A binder for this site had to cover a largely helical patch of nonpolar side chains while accommodating the lysines, arginine and acidic residues scattered around it. The target was a PIN domain-containing protein from Bacteroidota, and the binder was a 66-residue helical miniprotein. All structures and outcomes here were computed, with variants ranked by predicted interface quality and not by measured affinity.

Target sequence: MTYKTVFVDSDIILDMMLERDPFNKFSKMLFQEAKTKSFAIYTSALVFANLHYLIAKYFDRNIAKEQLRVLSKLITIISFDEEHVKLALSSEHVDFEDTVQYQIANKNNCDLIITRNTKHYKRFDIPVLTAEQFLRQL

Starting binder sequence: PHFDIPNQTAEELQADVRKAIRETKNPKEKAALYLLVFVVILADLLGESKENVAKMFDMAMDVVRQ

The two are predicted to dock like this:
């Protein structure tokens, strides 16, 4: 089983940025394994905006911005637009944001979604794993 | 908090910064320590020099002090 492009959601990144035990070690290991060039880590521009909002609640807004600048050196940021939103709004899925993230990952040909909310993504046609589950398959 | 950044492994430095996070009462200093631990992780992943890590920590402390 070989995944080349993996999409991570906000929680995977927050676990590392906020030191949320025990999940932070899996997020760190995920980025370490990407260093061997076996796969690339993607996230959306929407996740970056959400991260700044969420991190700024805990920290100074300037610190949050610097953490995102650091993160941007590790991860590929993919765009989103009106089409992703419209597809999510027309979907029967109950969680709007999860549907938008799915649409972004799908339209950018990501092979896998990595999230802690795997049950929220099970109805989509893309494989979904936790960071721990993915790392165990390497 | 003092860190011997040039002489510690990335894992040793992360552990020391995490301890400082748990012990620090000042919210601004705590925020800078969260940035530092994240920078240490990134520097290890990207092969950044220990000198650059120290510079990034100083920048984080400067941001906090503004």
């Amino acid at each position: 089983m070989t995944y080349k492009t993996v999409f991570v959601d906000s929680d995977i990144i927050l676990d590392m940025m906020l030191e949320r035990d025990p999940f932070n070690k899996f997020s760190k290991m995920l980025f370490q394994e990407a260093k061997t060039k076996s796969f690339a880590i993607y996230t959306s521009a929407l996740v970056f905006a959400n991260l700044h909002y969420l991190i700024a609640k805990y920290f100074d807004r300037n610190i949050a911005k610097e953490q995102l600048r650091v993160l941007s050196k590790l991860i590929t940021i993919i765009s989103f637009d009106e089409e992703h939103v419209k597809l999510a709004l027309s979907s029967e899925h109950v969680d709007f944001e999860d549907t938008v993230q799915y649409q972004i990952a799908n339209k950018n040909n990501c092979d896998l979604i990595i999230t802690r909310n795997t049950k929220h993504y099970k109805r989509f046609d893309i494989p979904v794993l936790t960071a721990e589950q993915f790392l165990r398959q390497l | 908090p003092h860190f011997d950044i040039p002489n510690q492994t990335a894992e040793e430095l992360q552990a020391d910064v995490r301890k400082a996070i748990r012990e620090t009462k000042n919210p601004k200093e705590k925020a800078a320590l969260y940035l530092l631990v994240f920078v240490v992780i990134l520097a290890d992943l990207l092969g950044e020099s220990k000198e650059n890590v120290a510079k990034m920590f100083d920048m984080a402390m400067d941001v906090v002090r503004q």

In the starting model, the binder's second helix supplied most of the interface, laying Phe38, Leu42 and Leu45 across target residues that included Met16, Met17, Phe31 and Leu74. The first helix reached target Glu19 and Lys28, and the third touched target Ile63. Each trial was built on the current lead, initially this design, and compared with it.

Trial 1 combined p.Tyr34Lys and p.Leu46Ala and was strongly favored by the calculation. On the second helix, binder Lys34 kept the tyrosine's contacts with target Leu18 and Glu19 but left Phe59, while binder Ala46 still lay against target Lys73 and Leu74. Elsewhere, binder Phe38 reached target Ile13, and binder Glu48 formed a salt bridge with target Arg69. A lysine may suit the nearby acid, and a smaller side chain may have let the helix settle differently, but neither substitution was tested alone. Both were carried forward.

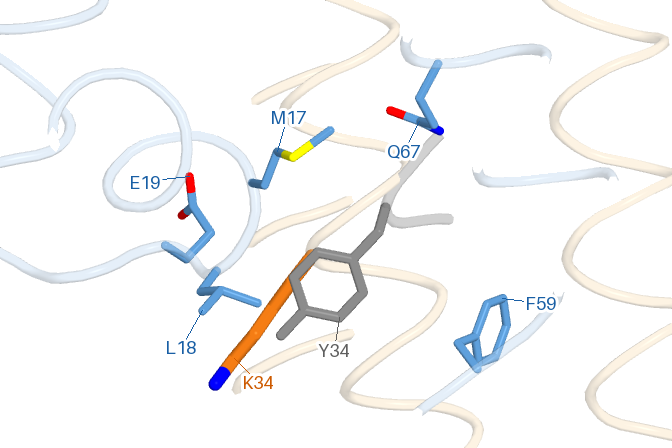
The p.Tyr34Lys substitution, with the old side chain in gray, the new one in orange, and target residues including Leu18, Glu19 and Phe59 in blue. Only one of the repeated predictions is pictured each time, with dashes for its possible hydrogen bonds; the text counts only contacts that most of the models share.

In trial 2, p.Leu42Tyr with p.Met59Ile left the ranking about where it was. Binder Tyr42 kept target Met16 and Leu74, gave up Leu71, and extended to Phe31 and Lys28, hydrogen bonding to the latter's backbone. On the third helix, binder Ile59 added target Glu66 to Asn62 and Ile63. Losses elsewhere, including the salt bridge from binder Glu11 to target Lys28, may have offset these additions. Neither substitution was kept.

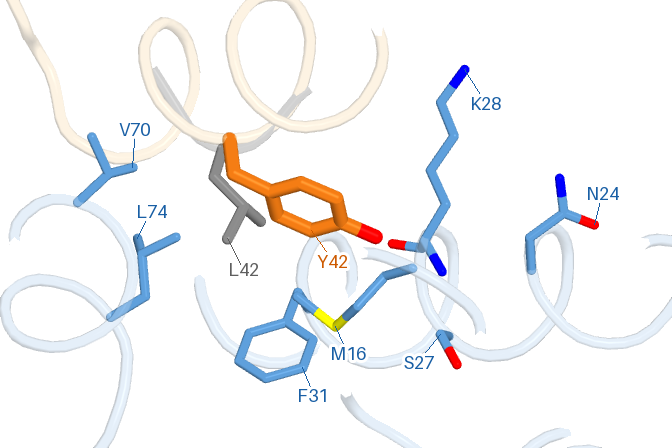
The p.Leu42Tyr substitution among target Met16, Lys28, Phe31 and Leu74.

The calculation strongly disfavored p.Val63Asn in trial 3. Binder Val63, late in the third helix, had rested against target Phe59 and Asp60. Asparagine touched target Phe59 and Ile63 and hydrogen bonded to the Asp60 backbone. That bond probably did not repay the cost of taking an amide out of water and placing it beside nonpolar side chains.

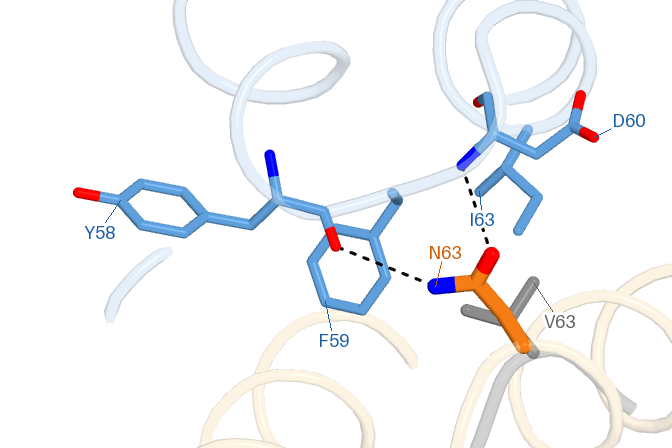
The p.Val63Asn substitution beside target Phe59, Asp60 and Ile63.

Trial 4, p.Ala32Gln, was disfavored. Early in the second helix, binder Ala32 had touched target Phe59, and glutamine added both packing and a backbone hydrogen bond at target Tyr58. Farther along, however, binder Leu42 and Ala46 lost target Leu74, and Ala46 also lost target Lys73. The longer side chain may have shifted the helix, gaining contact at one end at the expense of the other.

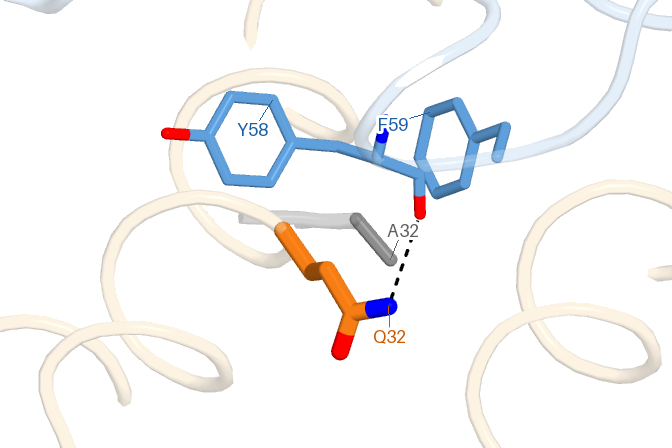
The p.Ala32Gln substitution with target Tyr58 and Phe59.

With p.Gln14Tyr, trial 5 was strongly disfavored by the calculation. Gln14, on the binder's first helix, had hydrogen bonded to target Lys28. Tyrosine merely leaned on that lysine, and the salt bridge to it from binder Glu11 disappeared. An aromatic ring appeared to be a poor replacement for a well-placed amide next to this charged group.

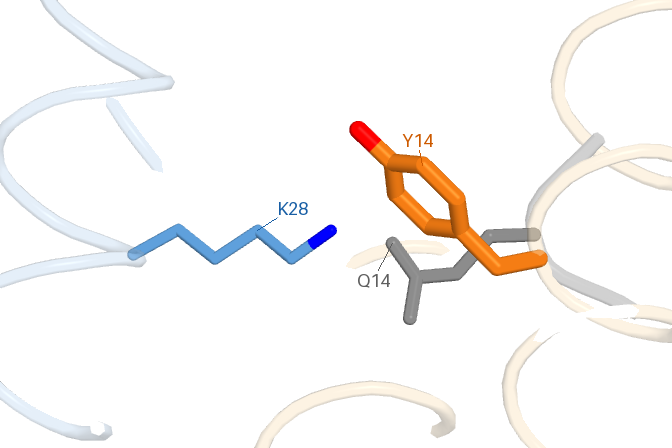
The p.Gln14Tyr substitution next to target Lys28.

Trial 6 paired p.Ile21Gln with p.Ile41Gln and was neither favored nor disfavored. Binder Ile21, on the first helix, had only grazed target Glu19, and its replacement made no lasting contact. On the second helix, binder Gln41 retained target Met16 but lost Lys28. Both positions seemed able to accept a neutral polar side chain, at least together, and the current lead stayed as it was.

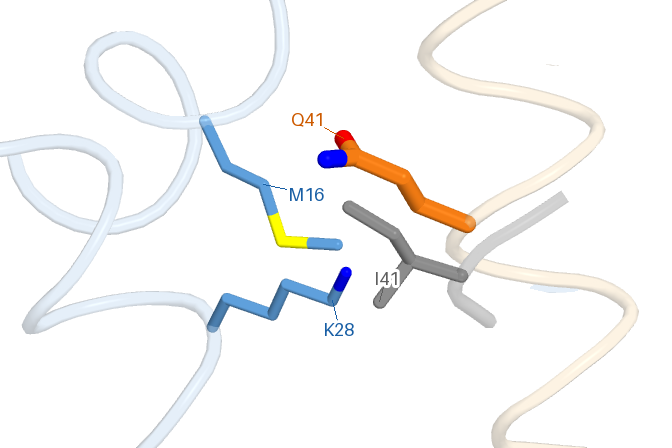
The p.Ile41Gln substitution with target Met16 and Lys28.

In trial 7, the calculation strongly disfavored p.Ile41Glu together with p.Leu42Lys. Binder Ile41 had contacted target Met16 and Lys28, and binder Leu42 had covered target Met16, Leu71 and Leu74. The variant could not be placed reliably on the target, so its contacts could not be read. Burying charges against this nonpolar surface was a plausible cause, although the share of each substitution remained unknown.

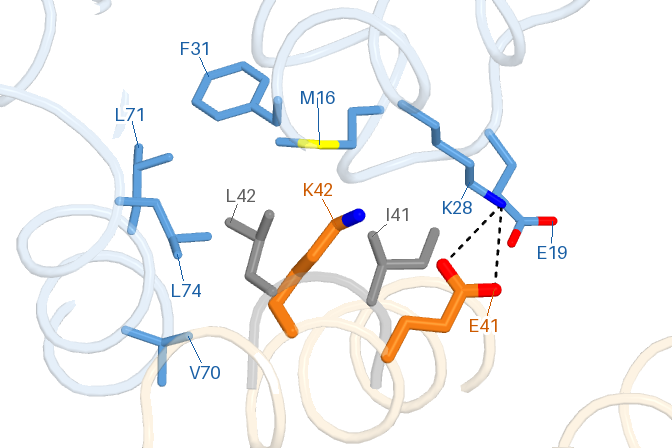
The p.Ile41Glu and p.Leu42Lys substitutions with target Met16, Lys28, Leu71 and Leu74.

Trial 8 introduced p.Phe38Trp, which was disfavored. In the middle of the binder's second helix, tryptophan met the same target residues as phenylalanine (Ile13, Met16, Met17 and Gln67) and added a hydrogen bond to Gln67. Binder Lys34 lost target Leu18, but the contacts did not clearly explain the result. The larger ring may simply have fitted less comfortably.

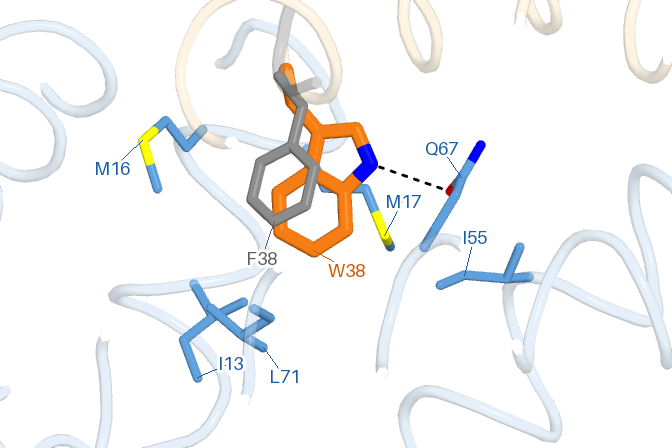
The p.Phe38Trp substitution among target Ile13, Met16, Met17 and Gln67.

The p.Gln14Asp substitution of trial 9 was strongly disfavored. Although an acid might seem a natural partner for target Lys28, binder Asp14 scarcely reached it. The glutamine's hydrogen bond was lost, along with the salt bridge from binder Glu11. Taken with the tyrosine variant, this suggested that the position depended on reach and hydrogen-bond geometry, which opposite charge alone could not supply.

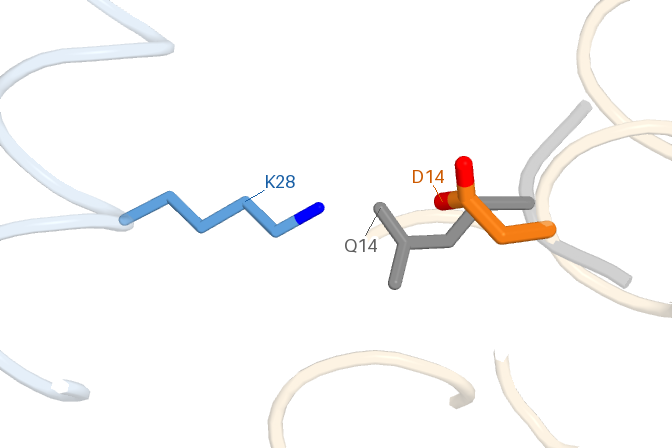
The p.Gln14Asp substitution next to target Lys28.

Trial 10, combining p.Val37Leu and p.Ala60Leu, came out about level with the current lead. On the second helix, binder Leu37 lay against target Glu19 as valine had. On the third, binder Leu60 packed against target Phe59 and Ile63, which alanine had only brushed. Binder Glu11 lost its salt bridge, and binder Val39 moved from target Gln67 to Val70. The pair was not carried forward.

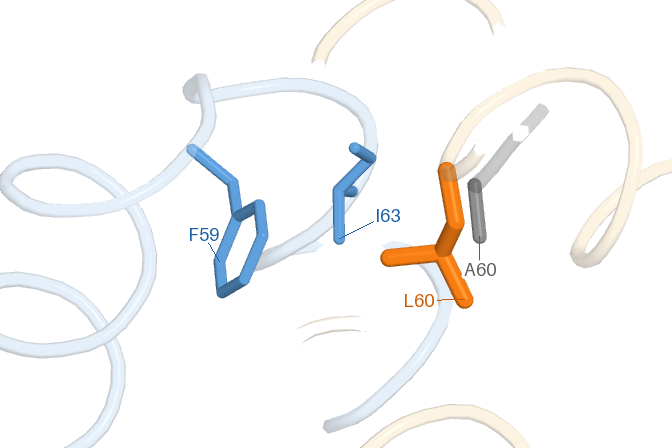
The p.Ala60Leu substitution beside target Phe59 and Ile63.

The calculation was essentially indifferent to p.Met56Tyr in trial 11. This third-helix binder position kept its contact with target Val70 and gained Glu66, while binder Lys34 and Leu42 lost target Leu18 and Leu74, respectively. There was apparently room for a ring but no net benefit from it, and methionine was retained.

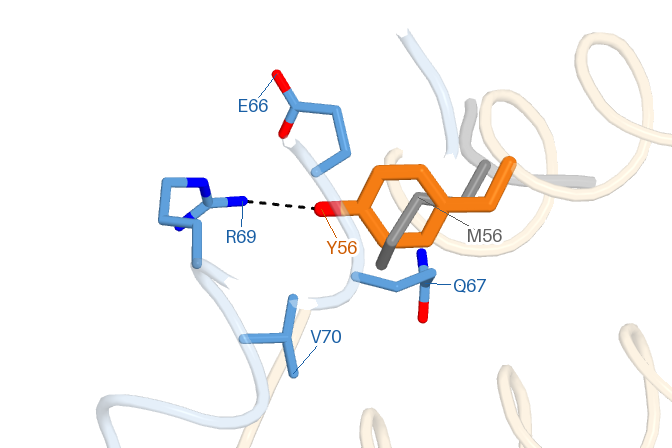
The p.Met56Tyr substitution near target Glu66 and Val70.

Trial 12 joined p.Asn26Ser to p.Val63Asn and was disfavored. Binder position 26, in a loop, had no persistent target contact with either side chain. Binder Asn63 again sat against target Phe59 and Ile63 and bonded to the Asp60 backbone. The setback was smaller than with p.Val63Asn alone, a difference that the contacts left unexplained.

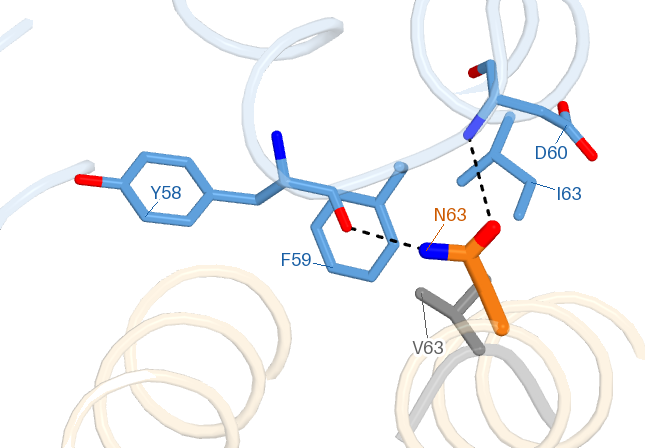
The p.Val63Asn substitution with target Tyr58, Phe59, Asp60 and Ile63.

In trial 13, p.Ala60Leu alone was favored by the calculation. Leucine turned the alanine's marginal approach to target Phe59 and Ile63 into real packing, and binder Met56 also gained target Ile63. Filling a gap over nonpolar side chains was the likely benefit, which suggested that p.Val37Leu had offset it in trial 10. This variant became the current lead.

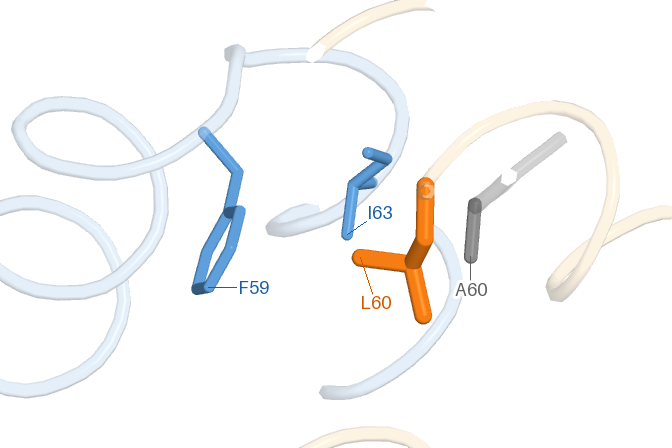
The p.Ala60Leu substitution with target Phe59 and Ile63.

The calculation disfavored trial 14, which combined p.Arg18Ile and p.Glu48Asp. On the first helix, binder Ile18 could not replace the arginine's salt bridge to target Glu19. In the loop after the second helix, binder Asp48 kept the bridge to target Lys73 but lost Arg69 and Val70, although it also escaped the like charge of target Glu66. Each substitution removed a charge pair, so either could have contributed.

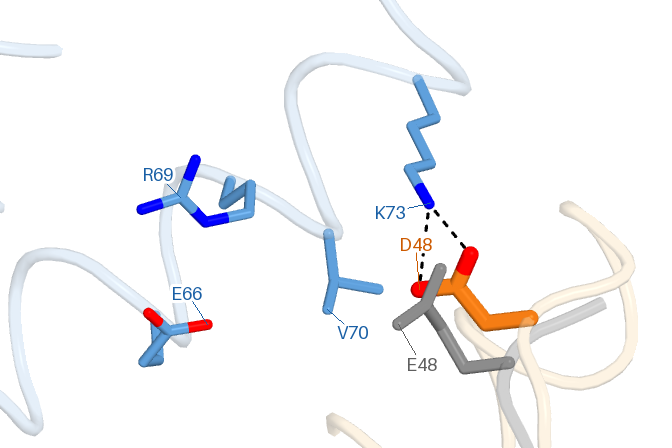
The p.Glu48Asp substitution among target Glu66, Arg69, Val70 and Lys73.

Together, p.Glu11Ala and p.Leu35Arg were strongly disfavored in trial 15. Binder Ala11 gave up the first helix's salt bridge to target Lys28. On the second helix, binder Arg35 kept the leucine's contacts with target Met17 and Phe59 and added a hydrogen bond to the Met17 backbone. A charge in those nonpolar surroundings was a plausible cost, especially as the Glu11 bridge had also vanished in trials that ranked level, but neither substitution was isolated.

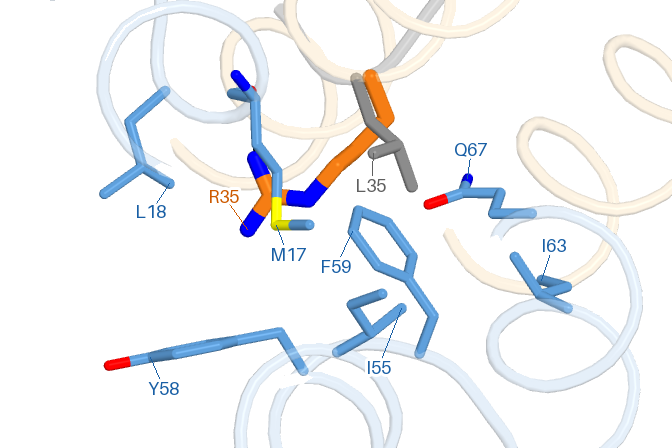
The p.Leu35Arg substitution among target Met17, Leu18, Phe59 and Ile63.

Trial 16 made p.Leu42Phe, and the calculation disfavored it. The ring kept the leucine's contacts with target Leu71 and Leu74 and added Met16 and Phe31. Meanwhile, binder Phe38, Val39 and Met56 lost target Ile13, Gln67 and Ile63, respectively. As with tyrosine in trial 2, extra local contact brought no improvement, perhaps because the bulk disturbed neighboring packing.

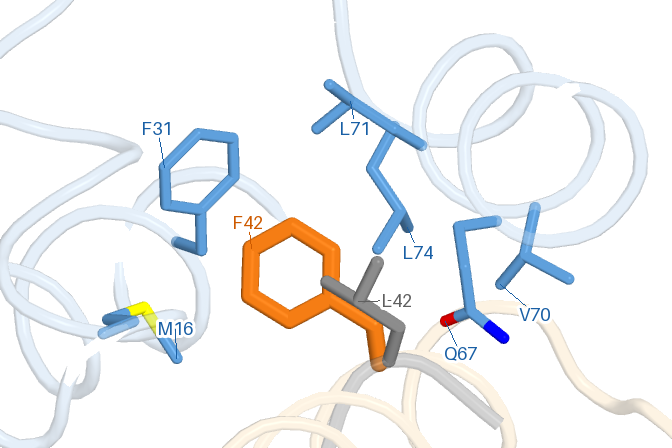
The p.Leu42Phe substitution among target Met16, Phe31, Leu71 and Leu74.

In trial 17, p.Val39Asn and p.Ala46Gln made no appreciable difference to the ranking. Binder Asn39 exchanged packing against target Gln67 for a hydrogen bond to it, and binder Gln46 touched target Lys73 and Leu74 as alanine had. Each second-helix position had a polar neighbor on the target, which may explain why amides were tolerated. Neither was kept.

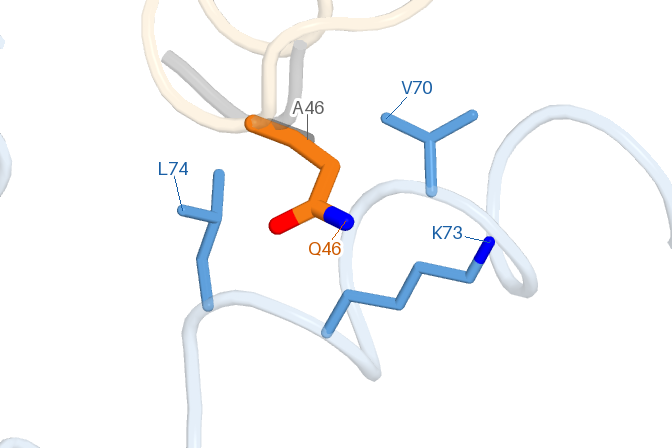
The p.Ala46Gln substitution beside target Val70, Lys73 and Leu74.

Trial 18, p.Phe38Leu, was neither favored nor disfavored by the calculation. Binder Leu38 still covered target Met16 and Met17 but no longer reached Ile13. Alongside the tryptophan result, this suggested that a nonpolar side chain of moderate size sufficed, with no need for an aromatic ring. The current lead kept phenylalanine.

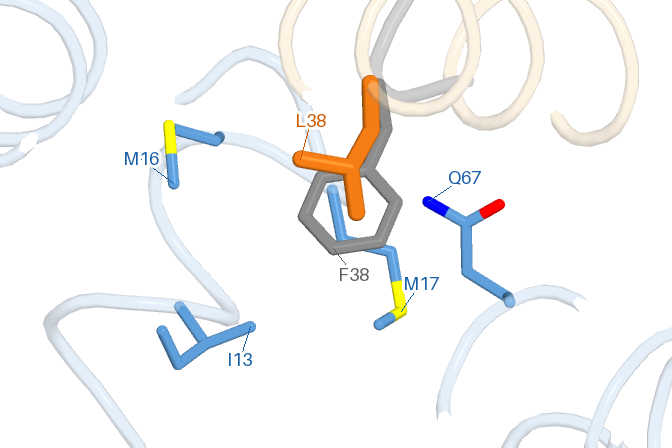
The p.Phe38Leu substitution among target Ile13, Met16, Met17 and Gln67.

The best design in the series was that of trial 13, carrying p.Tyr34Lys, p.Leu46Ala and p.Ala60Leu. It was strongly favored over the start, and its interface was predicted with confidence.

Final binder sequence: PHFDIPNQTAEELQADVRKAIRETKNPKEKAALKLLVFVVILADLAGESKENVAKMFDMLMDVVRQ

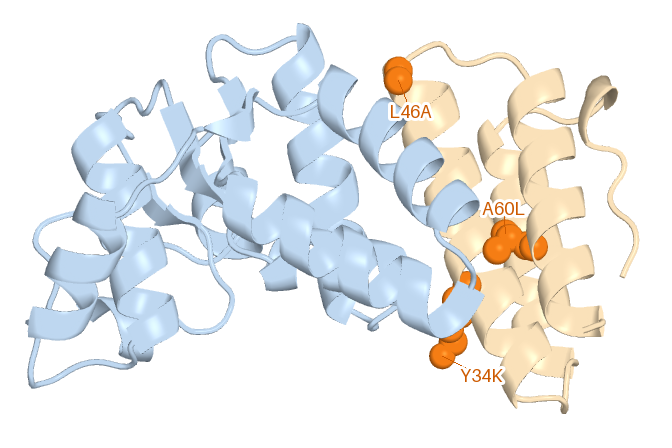
The whole final complex, with the target in pale blue, the binder in pale orange, and side chains that differ from the start as orange spheres.

Overall, the predictions favored a nonpolar center with side chains sized to fit. Binder Leu35 and Phe38 covered the area around target Met17, while binder Leu42 and Leu45 covered that around target Leu74. Phenylalanine or leucine served at binder position 38, and nothing tried improved on leucine at 42. On the third helix, the preferred residues were leucine at 60 and valine at 63, both against target Phe59. Binder Lys34 and Ala46 were supported only as a pair.

Around that center, the predictions favored polar side chains long enough to reach their partners. The clearest case was binder Gln14 with target Lys28. Less direct evidence supported binder Arg18 with target Glu19, and binder Glu48 with target Arg69 and Lys73. The calculation argued against tyrosine or aspartate at binder position 14, glutamine at 32, tryptophan at 38, phenylalanine at 42, asparagine at 63, and combinations that put charge at 35 or at 41 and 42. An added hydrogen bond was not enough to improve any variant's predicted interface.